Antibody Fv design against a DUF5961 family protein

The binder covers a patch of the DUF5961 family protein made up mainly of a helix, the loop that follows it, and a short turn between two strands. It is an antibody Fv, and each variant is made from the running best and compared with it. All structures, and all judgments of whether a replacement strengthens, weakens or maintains binding, are computed rather than measured.

Target sequence: MSNQEQTYLVRRSGERAGRLVQAQSIEEAAVAWLEVADAEDGELSVIVRPCDGHDEHCLVIDLGTGETRQC

Starting design: VH: EVQLEESGGGLVTPGGSLRLSCAASGYTISKSDMSWVRQTPEKRLEWVAFIYWDGSKTSYPDTVKGRFTISRDDAKNTLYLQMSSLQSEDTAMYYCTRGLKITKQYWGRGTTLTVSS VL: QAVVTQESALTTSPGETVTLTCRSSTGAITRLNFANWVQEKPDHLFTGLIGATSKRMAGVPVRFSGSLIGGKAALTITGAQTEDEAIYFCALTYSGIWVFGGGTKLTVL

Binder residues carry H: for the heavy chain or L: for the light chain, and target residues have no prefix. Numbering is sequential along each chain and follows no antibody scheme.

In the starting design, L:R31, L:L32 and L:F34 lie along the target helix, from E27 to E35. H:R98 and H:T103 meet the loop at A39 to D41, while H:F50, H:Y52, H:K57 and H:K101 face the turn and its flanks, from D62 to E67.

The first variant combines H:T103→S and L:L32→Y, and the predicted effect on binding is strongly negative. Beforehand, the threonine rests against A39 and E40, and the leucine against E27, E28 and V31. The variant cannot be placed reliably on the target, so there are no new contacts to compare. Tyrosine may be too bulky beside the helix, but either replacement could be responsible. Neither is kept.

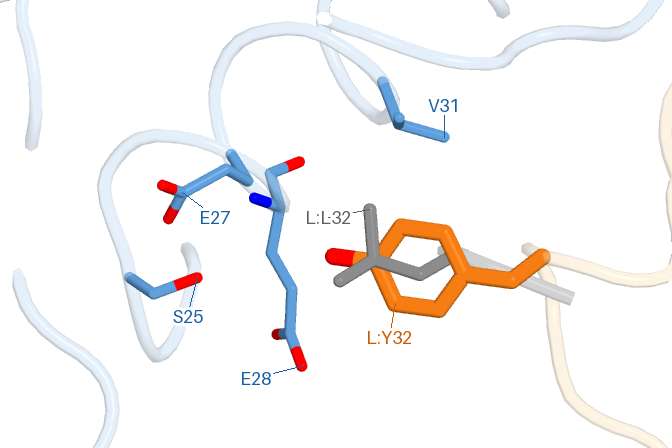
L:L32→Y beside E27, E28 and V31, with the old side chain in gray, the new one in orange and target residues in blue. The close-ups each come from a single predicted structure, whose polar contacts are dashed; some don't hold up in repeat predictions, and the text doesn't count them.

For the L:T93→P variant, the computed affinity holds steady. This CDR-L3 threonine only grazes T65, whereas proline sits against G66. Elsewhere, the salt bridge from H:K57 to E67 disappears, perhaps offsetting the new packing. The starting design remains the running best.

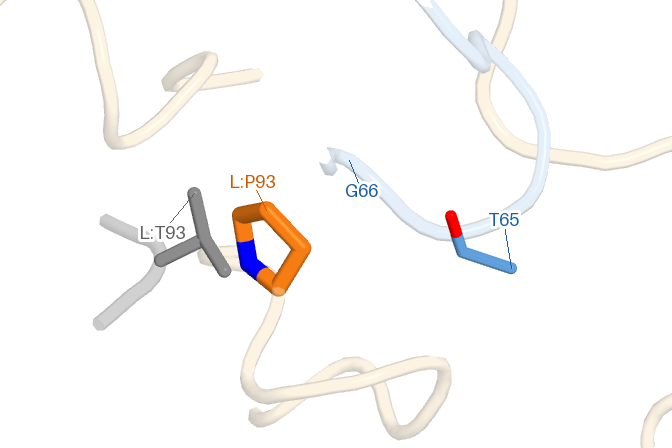
L:T93→P with target residues T65 and G66.

Modelled binding after L:T93→F remains comparable. The larger ring makes fuller contact with T65, and H:Y52 settles against D62. Extra packing at this edge of the turn seems to add little, and the replacement is not carried forward.

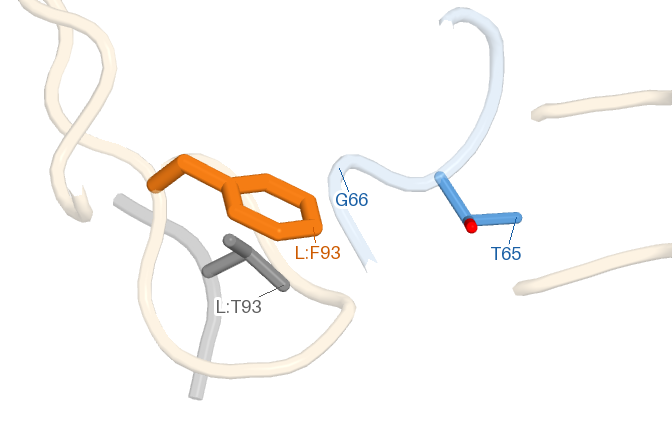
L:T93→F with target residues T65 and G66.

If H:K57→R and L:F34→K are made, binding is expected to be poorer. The arginine does not maintain the original salt bridge to E67. In CDR-L1, the new lysine still meets G66 but gives up the phenylalanine's contacts with V31 and L34, a nonpolar patch that probably suits a charge badly. Either loss could account for the decline, and both replacements are dropped.

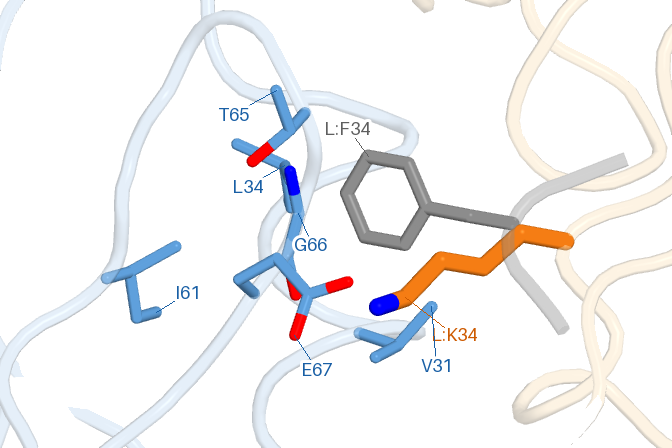
L:F34→K among target residues V31, L34, I61 and G66.

The predicted effect of H:K101→L on binding is positive. Lysine at this CDR-H3 position touches only G64, while leucine lies across L63, G64 and T65. H:Y52 also gains packing against D62. A branched, nonpolar side chain plausibly fits the turn better, covering L63 without having to bury a charge. This variant becomes the running best.

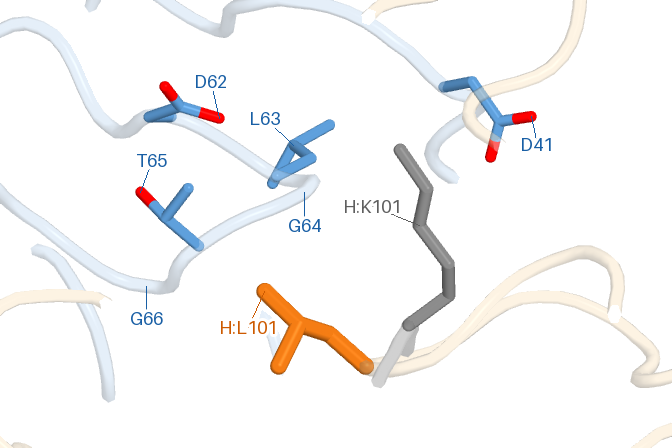
H:K101→L at the target segment from D62 to G66.

For the variant with H:Y52→R and H:T103→S, the computed affinity improves. In CDR-H2, a tyrosine that touches and hydrogen-bonds to D62 gives way to an arginine that forms salt bridges with E43 and D62. The serine keeps the threonine's hydrogen bond to D41 and exchanges packing against E40 for a hydrogen bond to its backbone. Both look suited to this acidic area, though their contributions cannot be separated, and both are carried forward. Since serine is accepted here, L:L32→Y becomes the likelier cause of the first variant's decline.

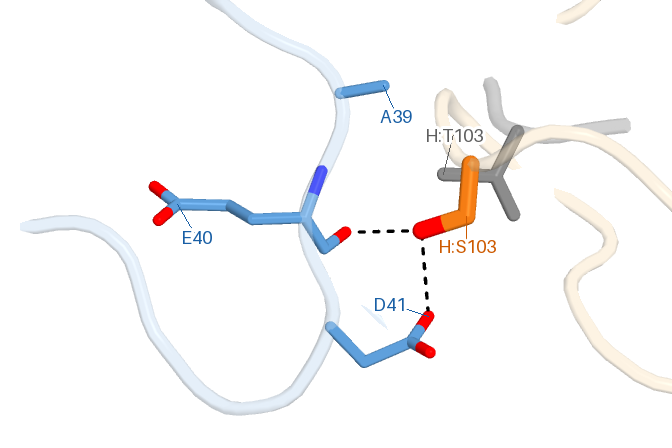
H:T103→S beside target residues A39, E40 and D41.

Modelled binding after H:W53→Y stays about the same. Either aromatic ring leans on G42, which suggests that this CDR-H2 contact does not need the full size of tryptophan. The running best keeps H:W53.

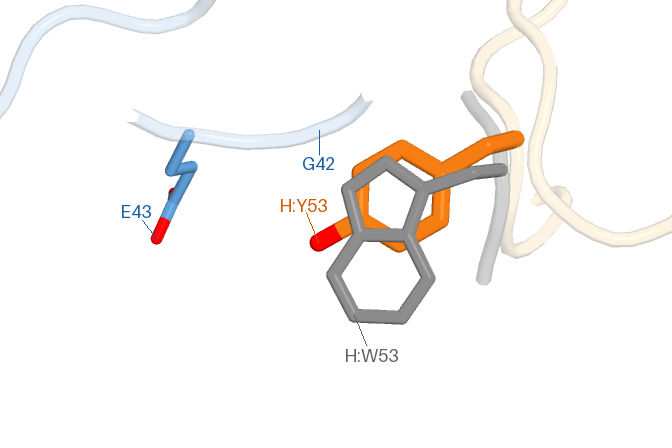
H:W53→Y near target residues G42 and E43.

With H:D33→W and H:L101→Q, binding is expected to be poorer. The CDR-H1 aspartate sits near the like charge of D62 and hydrogen-bonds to the G64 backbone. Tryptophan removes that repulsion, hydrogen-bonds to D62 and rests against D62 and G64. Glutamine, however, only skims L63 and nearby residues, and H:I102 also loses contact with L63. Uncovering this nonpolar residue may outweigh the gains, although the bulk of tryptophan could also have a cost. The pair is discarded.

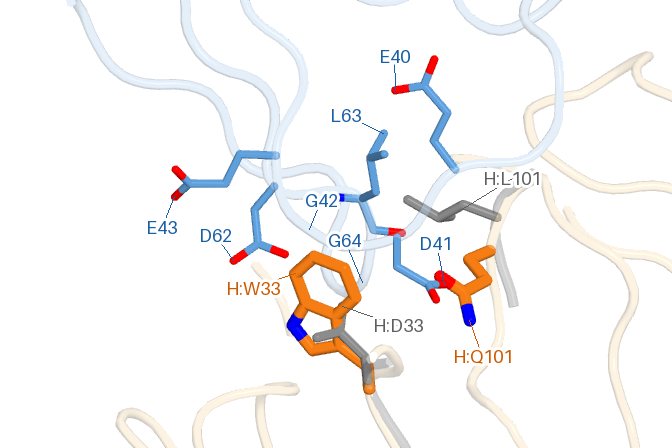
H:D33→W and H:L101→Q with target residues E40 to E43 and D62 to G64.

Together, H:G99→M and L:F34→Y have a positive predicted effect on binding. Tyrosine preserves the ring's contacts with V31, L34 and G66 and adds a hydrogen bond to the G66 backbone. Neither glycine nor methionine at H:99 makes lasting contact with the target, so any contribution there is presumably indirect, perhaps through the shape of CDR-H3. The gain comes even though H:D33 loses its bond to G64 and H:I102 its contact with L63. Both replacements enter the running best, and neither can be credited alone.

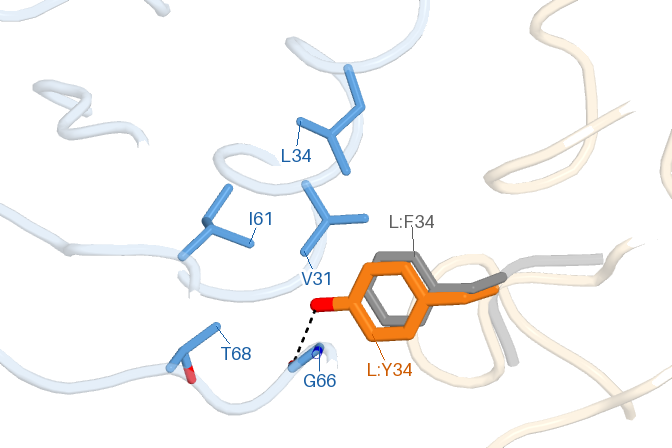
L:F34→Y among target residues V31, L34, I61 and G66.

For the variant with H:R52→S and L:S54→H, the computed affinity declines. Serine at H:52 loses the arginine's salt bridge to E43 and offers no stable contact in its place. In CDR-L2, histidine packs against and hydrogen-bonds to E35, which the original serine only brushes. The lost charge pair probably matters more than this gain, though other contacts also go, including the bond from H:S103 to E40. The running best is unchanged.

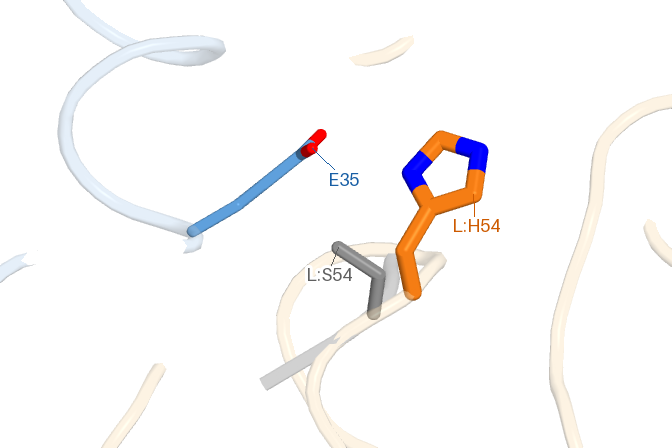
L:S54→H next to target residue E35.

Modelled binding after L:Y34→V remains comparable. Valine gives up the ring's packing and its hydrogen bond to G66, and only lightly touches V31, T65 and G66. New hydrogen bonds from H:K31 and H:D33 to the target backbone at G42 and G64 may compensate, although H:R52 also comes near the like charge of R69. The tyrosine's hydrogen bond thus appears dispensable, but with no gain from valine, L:Y34 stays.

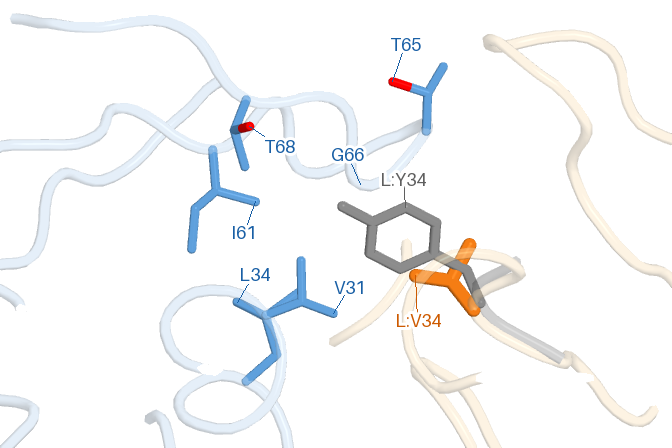
L:Y34→V among target residues V31, L34, T65 and G66.

If H:S103→N and L:R31→S are made, binding is expected to be much poorer. Asparagine shifts a hydrogen bond from the backbone of E40 to that of A39. The larger change is in CDR-L1, where L:R31 forms salt bridges with E28 and E35, lies against E28 and A32, and hydrogen-bonds to the Q22 backbone. Serine there scarcely reaches E28 and V31. Losing this network is the likelier cause, and the variant is set aside.

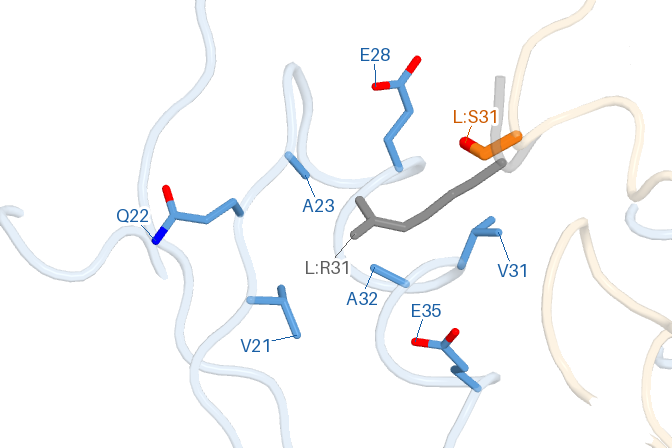
L:R31→S with target residues Q22, E28, V31, A32 and E35.

The predicted effect of H:F50→D with L:L32→T is strongly negative. Aspartate loses the phenylalanine's contact with T65 and adds a negative charge opposite a turn flanked by D62 and E67. Threonine keeps the leucine's contact with E27 but not with V31, and the bond from L:Y34 to G66 also breaks. Both replacements remove nonpolar surface, so both may contribute. Neither is kept.

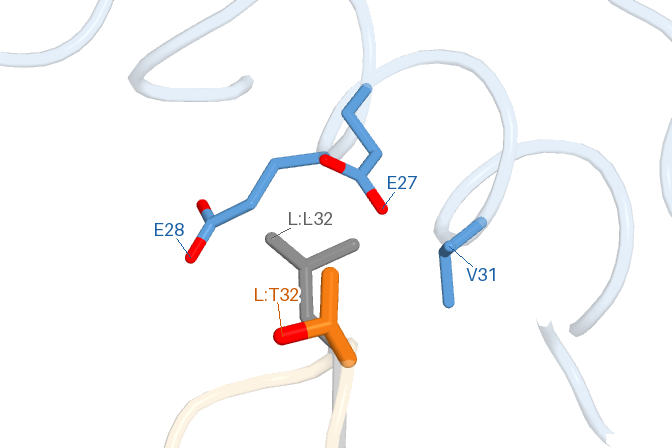
L:L32→T beside target residues E27, E28 and V31.

For the variant with H:R98→H and L:R31→V, the computed affinity falls sharply. Histidine, usually uncharged, makes a hydrogen bond to D41 where arginine makes a salt bridge. Valine rests on E28 and V31 but cannot pair with the helix glutamates or bond to Q22. Staying in contact seems not to make up for lost charge pairing at these sites, and the running best stands.

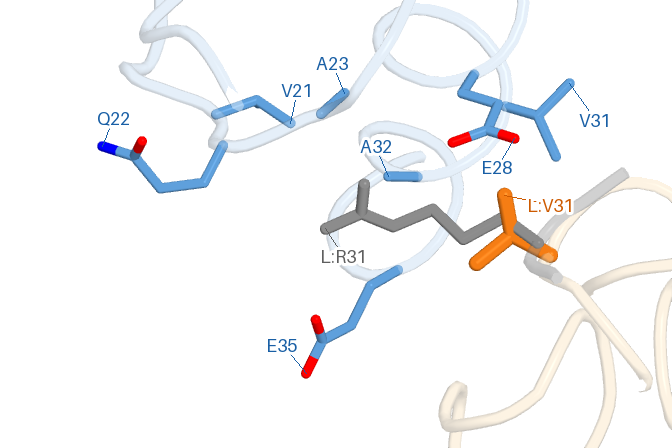
L:R31→V with target residues Q22, E28, V31, A32 and E35.

Modelled binding after H:D33→N and L:R31→K deteriorates greatly. Asparagine removes the negative charge near D62 and sits against G64, which looks harmless. Lysine retains the salt bridge to E35 and the contact with A32, but loses E28 and Q22. This suggests that L:31 needs arginine's broad guanidinium group, which can engage several partners at once, although the lysine is not tested alone. Both replacements are dropped.

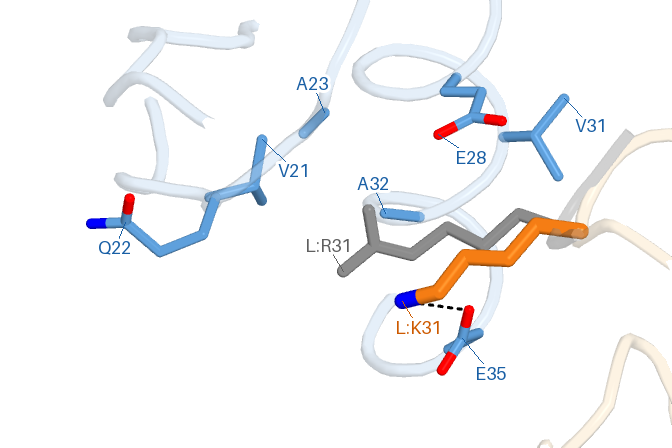
L:R31→K with target residues Q22, E28, A32 and E35.

If L:Y34→D is made, binding is expected to be far poorer. Aspartate makes only glancing contact with V31 and G66, and the tyrosine's packing and hydrogen bond are gone. Valine loses much the same contacts without a penalty, so the likely problem is the charge, placed beside nonpolar residues on an already acidic target. Tyrosine is retained.

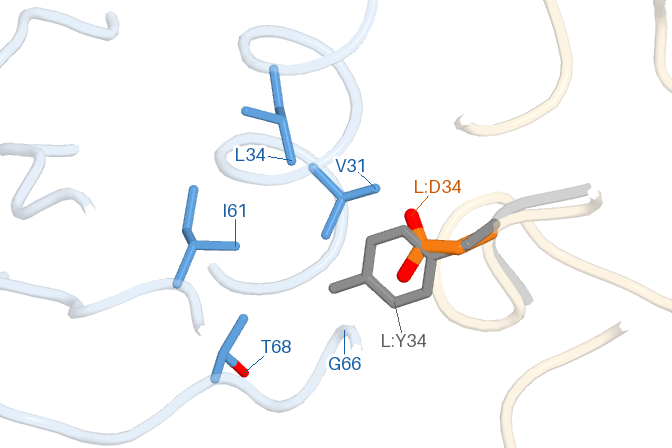
L:Y34→D among target residues V31, L34, I61 and G66.

The combination of H:I102→L and L:S54→E has a strongly negative predicted effect. Leucine keeps the isoleucine's contact with L34 and trades A39 for L63. Glutamate replaces a small, neutral side chain with a negative charge close to E35. That repulsion is the more obvious explanation, though the altered shape at H:102 and the loss of contact between H:L100 and D41 may also matter. The variant is not adopted.

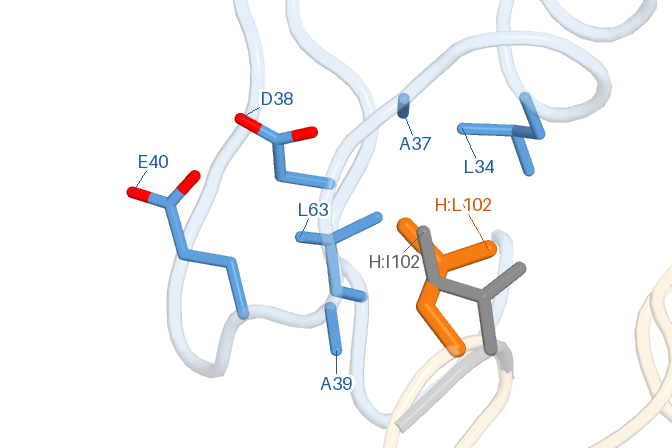
H:I102→L among target residues L34, A37, A39 and L63.

For the variant with H:R52→P and H:S103→R, the computed affinity declines steeply. The new arginine exchanges the serine's bond to the E40 backbone for one to the A39 backbone, and pairs with D41. Proline loses the salt bridge to E43, and H:K57 loses its own to E67, possibly because proline distorts CDR-H2. Those losses seem to outweigh the new charge pair, and neither replacement is kept.

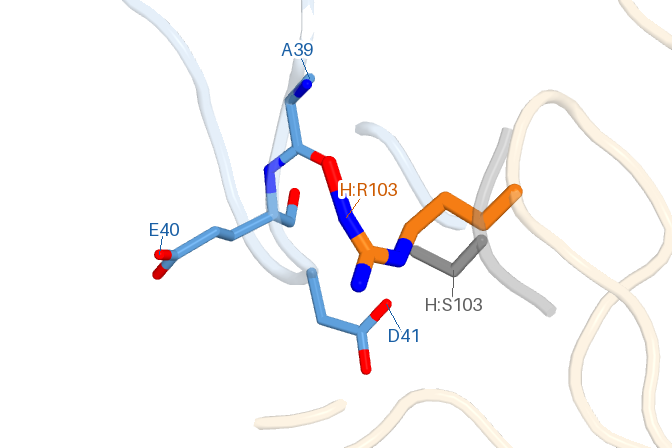
H:S103→R beside target residues A39, E40 and D41.

The best design overall carries H:Y52→R, H:G99→M, H:K101→L, H:T103→S and L:F34→Y. It is predicted to bind far better than the starting design, and its interface is modelled with confidence.

Final design: VH: EVQLEESGGGLVTPGGSLRLSCAASGYTISKSDMSWVRQTPEKRLEWVAFIRWDGSKTSYPDTVKGRFTISRDDAKNTLYLQMSSLQSEDTAMYYCTRMLLISKQYWGRGTTLTVSS VL: QAVVTQESALTTSPGETVTLTCRSSTGAITRLNYANWVQEKPDHLFTGLIGATSKRMAGVPVRFSGSLIGGKAALTITGAQTEDEAIYFCALTYSGIWVFGGGTKLTVL

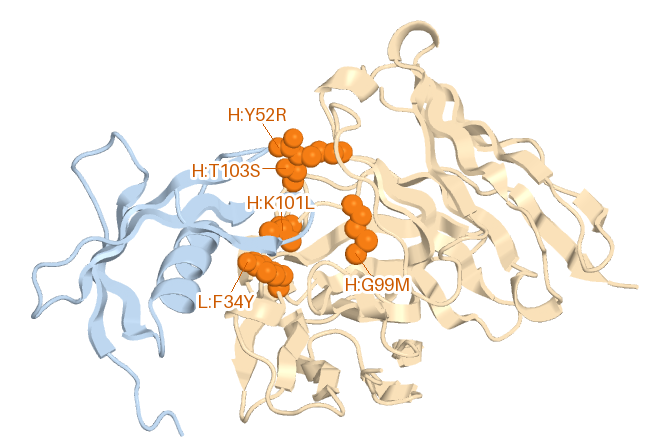
The whole final complex, with the target in pale blue, the binder in pale orange and side chains that differ from the start as orange spheres.

Against this target, the predictions favor positive side chains matched to particular acidic residues: L:R31 with E28 and E35, H:R52 with E43, H:R98 with D41, and H:K57 with E67. The case is strongest for L:R31, since every variant lacking it fares much worse, though each also carries a second replacement.

Between these charge pairs, the predictions favor uncharged, largely nonpolar side chains: leucine at H:101 against L63, H:I102 against L34, H:F50 against T65, and L:L32 against V31. Of these, only leucine at H:101 has its benefit isolated. L:34 accepts an aromatic ring or valine, a small hydrogen-bonding serine suits H:103, and H:53 and L:93 tolerate the alternatives tried without gain.

The predictions argue against a charge at L:34, most clearly aspartate. On the evidence of paired replacements, they also disfavor acidic residues at H:50 and L:54, polar residues at H:101, tyrosine or threonine at L:32, and giving up an established salt bridge, even through a swap as mild as arginine to lysine.